Minibinder mutations against a Clostridia carboxymuconolactone decarboxylase family protein

Target sequence: MEELQNTTPSEKFEAVIKEYLQQGKEKLEKDLAGTREAIKLIAKDKTKNFMRTMDMGLSEEERNCLSALIITSMYQSFCYGYGIGKIEGDTKQKVCL

Starting binder, 88 residues: GKLVRKLEKKFEEAKKKDPSALIQVTIEIGEALIREKMGPEEAKEPAEEVRRALRRRGKFSSKEVLTLLAKFLLLRLKRAEAEAAAAQ

Predicted complex (target, then binder):
């Protein structure tokens, strides 16, 4: 009884946005080479700045892993923005989370 | 040694499971790294802070992001262990 009626707005949002997140991933992968390159350049700069600021000595393997982490995190953030924008465009309503 | 090998095994198994398993192993690796860098007493508060942050915010990270974070922390832990062994 309450389980069917206790689907929260956050749970409904997650169900709806999941499909759009996948579409965002495909869009970024297939159609947005310039965006991917910009993300890689930003991640490279952020990795270098992080190492200088934190005085971290990283091996090449560690540096590559950190750069990949930043790139992948930025891709995920892009996909959320794409998904929110698509929901707002399709529904003509603001998403406020 | 023994802790790093155990955590490596847990990480490899967690990669095949859901994000909750990755969050948990990431916490364990992060806590181990903090203790290795700071010593057990000084690490208490920072390790607890990392645990709270990952439990609260890890659910918003993709499996790929969690995998890369855990991998990075594990690389750092392995290096810290190797450096400690060489100092003897």

The site is mostly helical. It runs along the target's E61, E62, C65, L66, A68, L69, T72, S73 and Q76, and takes in a loop carrying M56, G57 and L58. The binder lays its fourth helix along this surface, while the backbone of its F60 and S62 hydrogen bonds to target Q76. All structures and outcomes here are computed predictions, unverified by experiment. Each trial mutates the incumbent, the best design so far, and is compared with it.

Trial 1 is R76W. Binder R76 forms a salt bridge with target E62, hydrogen bonds to the G57 backbone and packs against L58 and E62. All told, the variant is predicted to bind much more weakly, and it is dropped. No reliable bound pose emerges. Tryptophan cannot replace the salt bridge, which may matter in this starting sequence.

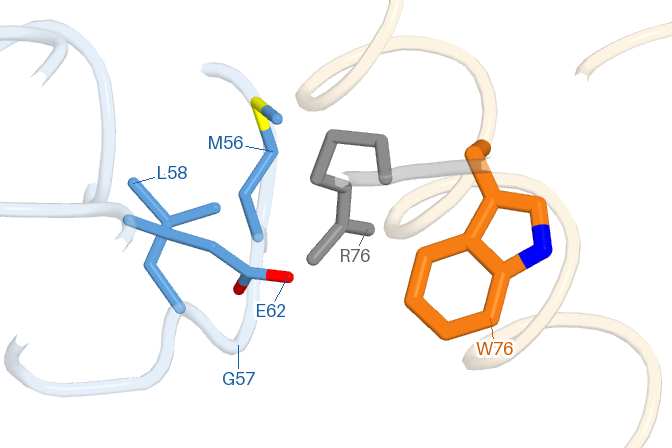
R76W laid onto the earlier pose near target G57, L58 and E62, with the old side chain gray, the new one orange and target residues blue. Throughout, dashed lines are the polar contacts of just the one model drawn; the text follows the consensus of the predictions, so the two can differ.

Trial 2 is S61L/L68Y. Binder S61, in a loop, grazes target Q76, and binder L68 lies against target A68, L69 and T72. With both mutations, the complex is expected to be more stable, and the pair is kept. The new residues have the same partners, while binder S62 now packs on target Q76 and binder E64 on target T72. The broader tyrosine may cover its patch better, but neither mutation is tested alone.

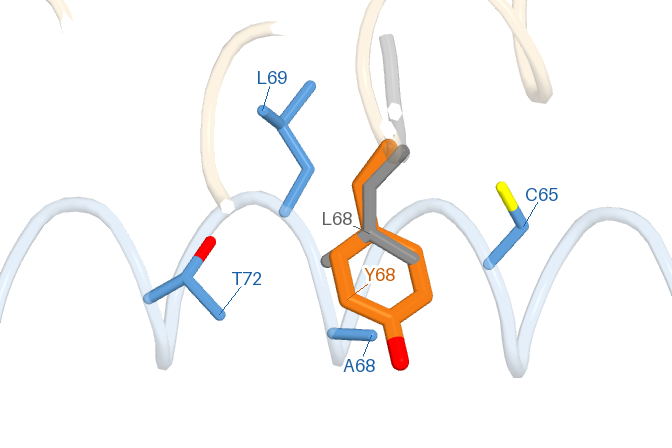
L68Y beside target A68, L69 and T72.

Trial 3 is F60W/R76W. Binder F60 hydrogen bonds through its backbone to target Q76, and binder R76 now rests on target L58 and pairs with E62. The variant probably binds better, by prediction, and becomes the incumbent. W60 keeps the backbone bond and reaches target Y80. W76 trades the salt bridge for packing on target F50, M56 and L58. Binder F72 gains target F50 and leaves E62, and binder R79 gains target M56. This nonpolar cluster plausibly suits a large ring. Since R76W alone fares badly in trial 1, its effect seems to depend on F60W, the trial 2 mutations, or both.

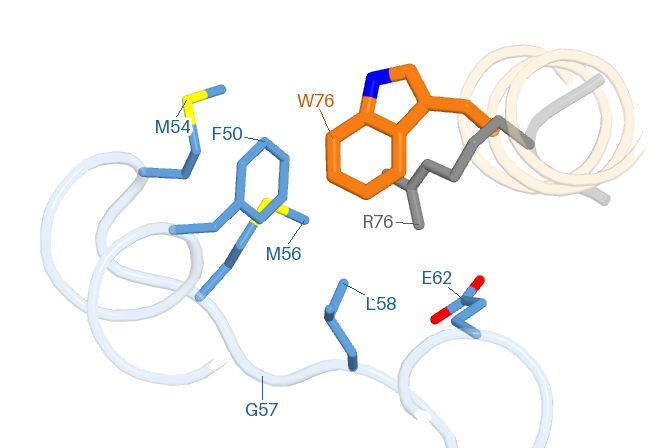
R76W among target F50, M54, M56, L58 and E62.

Trial 4 is V65H/F72W. Binder V65 sits against target T72 and S73, and binder F72 against target F50, C65 and L66. Introduced into the incumbent, the pair produces a predicted loss in binding and is discarded. H65 leaves target T72 and hydrogen bonds to Q76, while W72 adds target L58, E62 and L69. Other contacts form near binder W60, but binder L69 loses target L69 and binder R79 loses target M56. The larger side chains may push their neighbors out of place, though either mutation could be responsible.

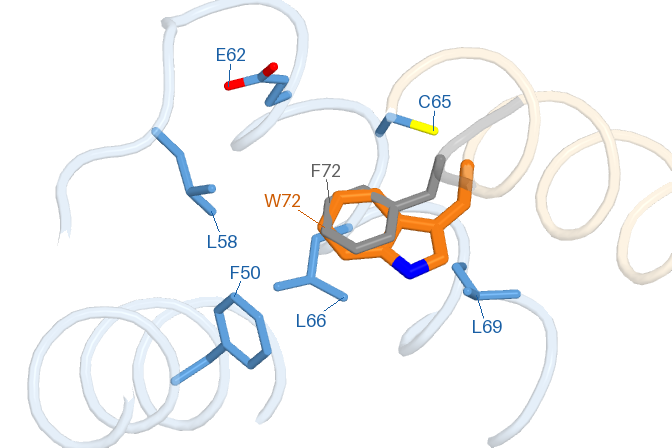
F72W with target F50, L58, E62, C65, L66 and L69.

Trial 5 is R79K. Binder R79 packs on target M56, hydrogen bonds to the G57 backbone and forms a salt bridge with E62. The model suggests better binding, and K79 is carried forward. Lysine preserves the positive charge and makes all the same contacts, so these do not explain the gain.

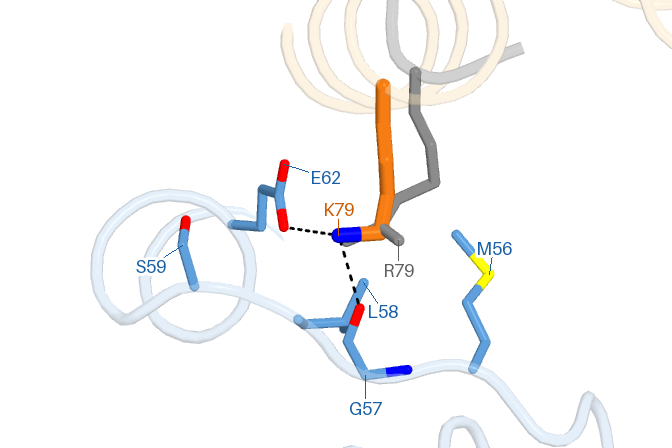
R79K next to target M56, G57 and E62.

Trial 6 is V65N/W76I. Binder V65 touches target T72 and S73, and binder W76 now lies against target F50, M54 and M56. Overall, predicted binding is far weaker, and the incumbent stays. N65 hydrogen bonds to target T72 and S73, but I76 only brushes M56 and L58. Isoleucine is probably too short to fill the space the ring occupies, and the polar residue at 65 may add to the cost.

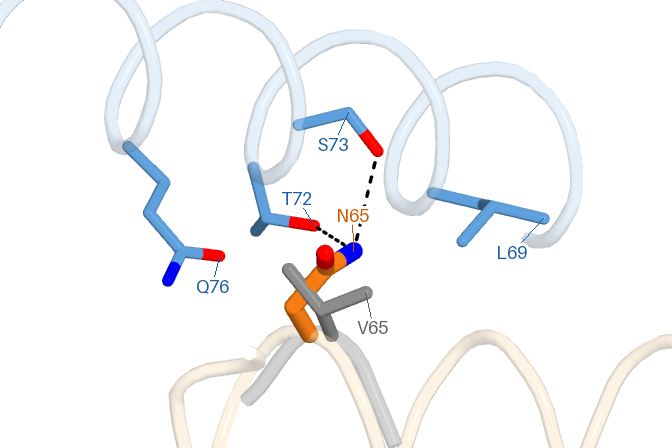
V65N near target T72, S73 and Q76.

Trial 7 is K59R/F72D. Binder K59 has no steady partner on the target, while binder F72 rests on target F50, C65 and L66. If the binder acquires both, the complex is expected to be much less stable, so neither is kept. The model cannot place the variant with confidence. F72D is the likelier cause, as it puts a negative charge into a nonpolar patch near target E62.

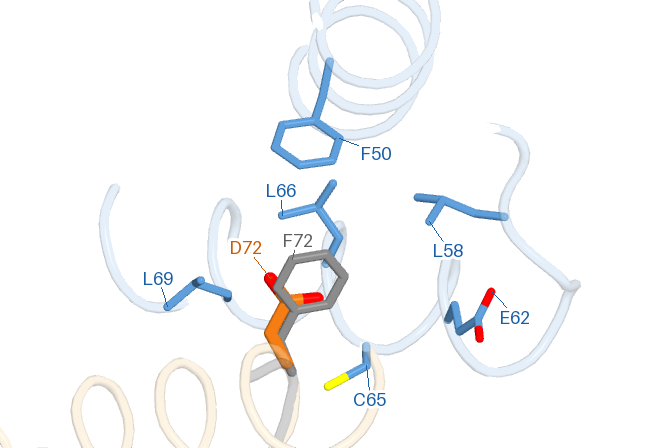
F72D laid onto the earlier pose near target F50, E62, C65 and L66.

Trial 8 is L61Y/V65Q. Binder L61 skims target Q76, and binder V65 packs against target T72 and S73. This variant is predicted to bind worse and is set aside. Y61 still makes only glancing contact, and Q65 keeps both partners and hydrogen bonds to target S73. Binder K59 gains a salt bridge with target E14, but binder S62 loses its backbone bond to target Q76. The longer glutamine may displace the preceding loop, although L61Y could contribute.

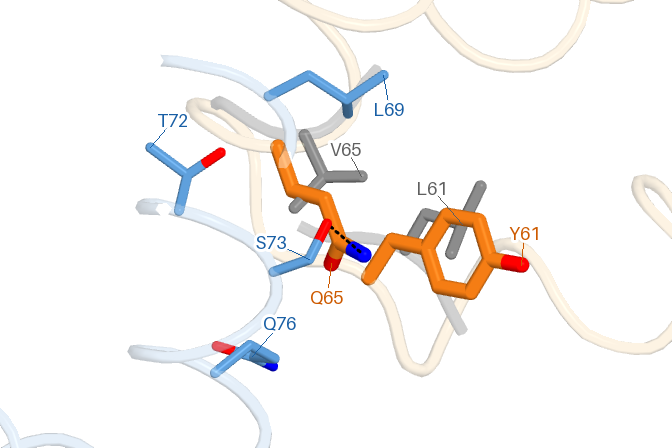
V65Q and L61Y with target T72, S73 and Q76.

Trial 9 is L69M. Binder L69 packs against the target's own L69. Placed in the incumbent, the mutation produces essentially no change in computed binding, and leucine stays. Methionine makes the same contact, so a flexible nonpolar side chain of similar size appears to serve equally well.

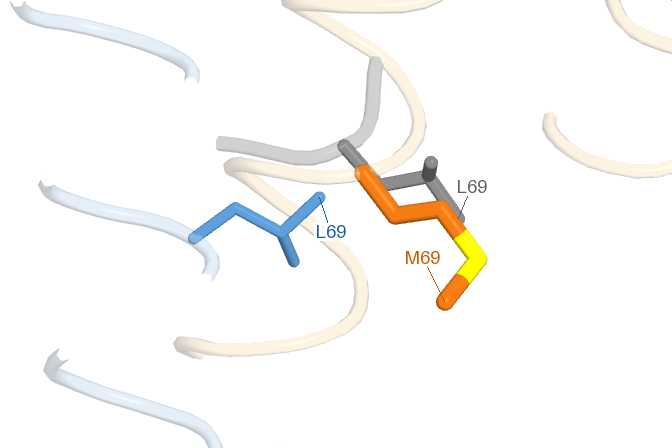
Binder L69M facing target L69.

Trial 10 is L61T/L69Y. Binder L61 lightly touches target Q76, and binder L69 meets target L69. The prediction suggests far poorer binding, and the pair is dropped. No dependable pose is found. Tyrosine may be too bulky for this spot in the middle of the interface, but an effect of L61T on the loop cannot be excluded.

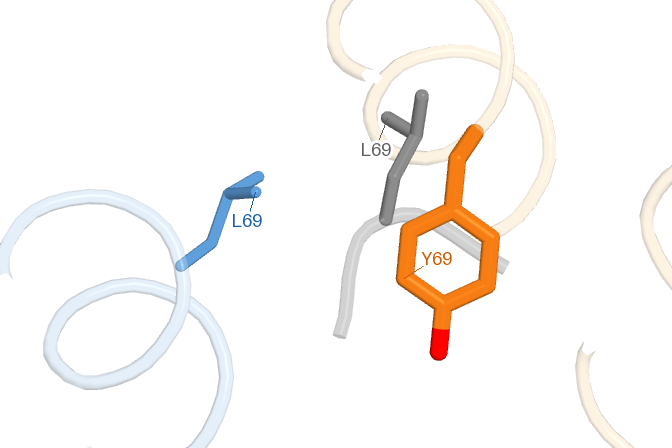
Binder L69Y laid onto the earlier pose beside target L69.

Trial 11 is L69D, again replacing the leucine that contacts target L69. All told, the variant is expected to bind much more weakly and is not retained. D69 hardly reaches its partner, and binder K79 loses its bond to the target G57 backbone. New contacts elsewhere, including a salt bridge from binder E64 to target K25, do not compensate. A short, charged side chain probably pays for shedding water while offering the target leucine little to pack against.

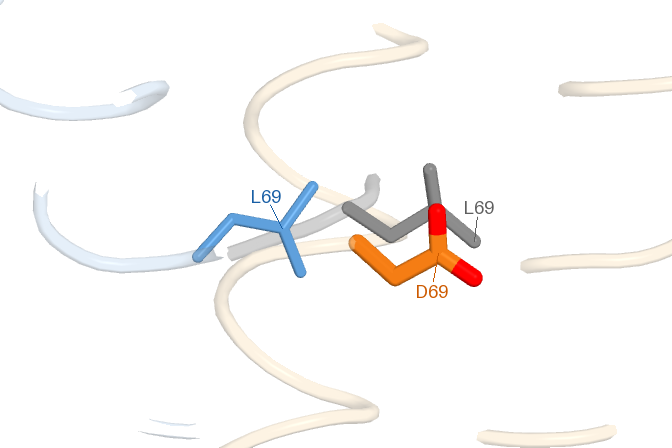
Binder L69D opposite target L69.

Trial 12 is V65E, replacing the valine that lies on target T72 and S73. Assuming the binder acquires it, the modelled complex is less stable, so valine remains. E65 keeps both contacts and hydrogen bonds to target S73, but binder S62 loses its backbone bond to target Q76, as in trial 8. Here a single mutation causes that exchange, suggesting that a long polar side chain at 65 disturbs the loop.

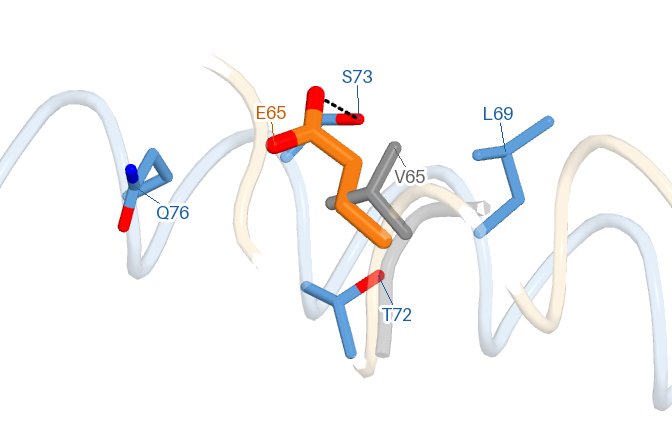
V65E near target T72, S73 and Q76.

Trial 13 is V65I/F72H. Binder V65 contacts target T72 and S73, and binder F72 covers target F50, C65 and L66. The variant binds far worse in the model and is discarded. Its position on the target is uncertain. Histidine is smaller and more polar than phenylalanine and probably suits this patch poorly, though the milder V65I is not tested separately.

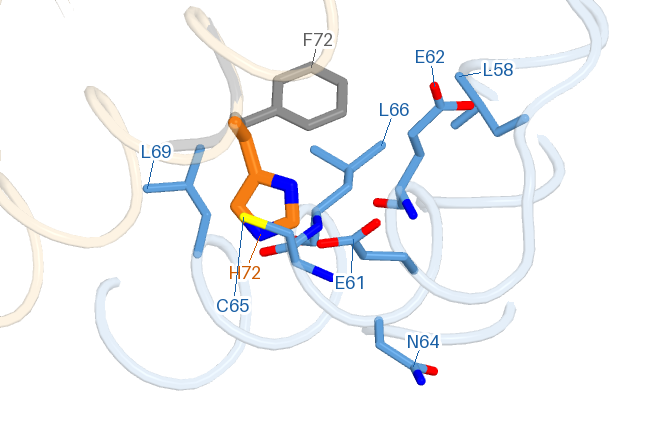
F72H laid onto the earlier pose near target L58, E62, C65 and L66.

Trial 14 is F72L, at the same ring that touches target F50, C65 and L66. Introduced into the incumbent, it produces a predicted loss in binding, and phenylalanine stays. L72 holds target C65 and L66 but no longer reaches F50. Binder W76 shifts from target M54 and M56 to E62, and binder K79 also loses M56. The phenyl ring thus seems both to reach deeper and to keep its neighbors seated.

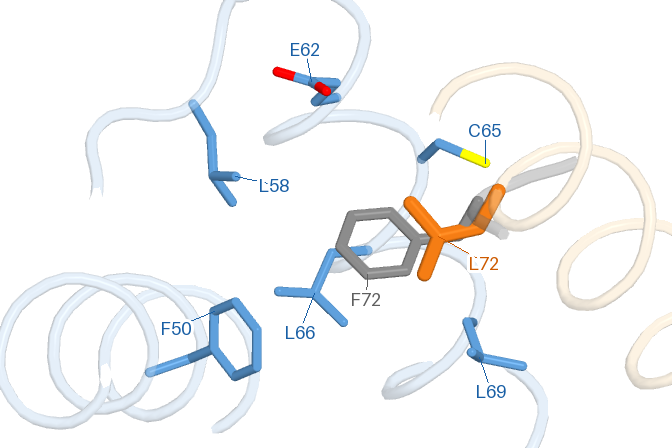
F72L with target F50, C65 and L66.

Trial 15 is S62T/V65H. The backbone of binder S62 hydrogen bonds to target Q76, and binder V65 sits on target T72 and S73. The calculation points to much poorer binding, so both are dropped. T62 loses the bond and only grazes Q76. H65 leaves target T72, packs on target L69 and S73, and hydrogen bonds to S73. Either the branched threonine or the larger histidine could unsettle the loop.

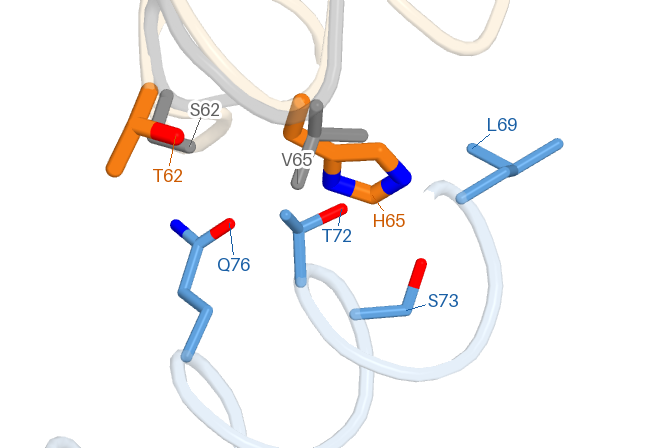
V65H and S62T beside target L69, T72, S73 and Q76.

Trial 16 is F72H/K79D. Binder F72 packs on target F50, C65 and L66, while binder K79 engages target M56, the G57 backbone and E62. Taken together, the mutations are predicted to weaken binding greatly, and the incumbent stands. No trustworthy pose results. Aspartate would be expected to repel target E62, but F72H also appears in the poor variant of trial 13, so the loss cannot be assigned to either alone.

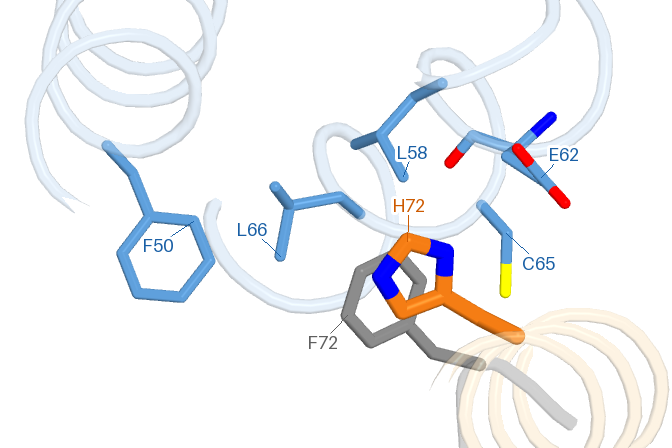
F72H among target F50, L58, E62, C65 and L66.

The best design overall comes from trial 5 and carries F60W/S61L/L68Y/R76W/R79K. Its interface is modelled with confidence, and it is predicted to bind far better than the start.

Final sequence: GKLVRKLEKKFEEAKKKDPSALIQVTIEIGEALIREKMGPEEAKEPAEEVRRALRRRGKWLSKEVLTYLAKFLLLWLKKAEAEAAAAQ

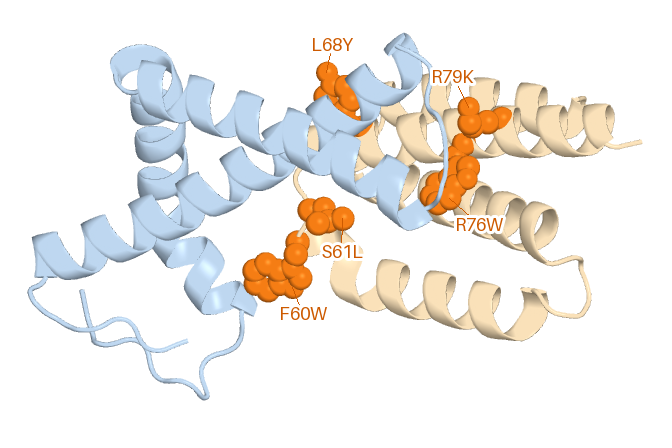
The final complex, with the target pale blue, the binder pale orange and side chains that differ from the start as orange spheres.

Against this target, the predictions favor a largely nonpolar helix face with polar anchors at both ends. Binder F72 and W76 supply aromatic rings for target F50, M54, M56, C65 and L66, although W76 is favored only alongside other mutations. Position 69 suits leucine or methionine against target L69, and Y68, adopted together with L61, covers target A68, L69 and T72. Compact V65 fits target T72 and S73. At one end, a positive residue at 79, preferably lysine, meets target E62 and the G57 backbone. At the other, the backbone of binder W60 and S62 holds target Q76.

The predictions disfavor aspartate at 69, smaller or polar residues at 72, and polar residues at 65, even those that add hydrogen bonds. On the weaker evidence of paired mutations, they also argue against bulkier rings at 69 and 72, isoleucine at 76, threonine at 62 and a negative charge at 79.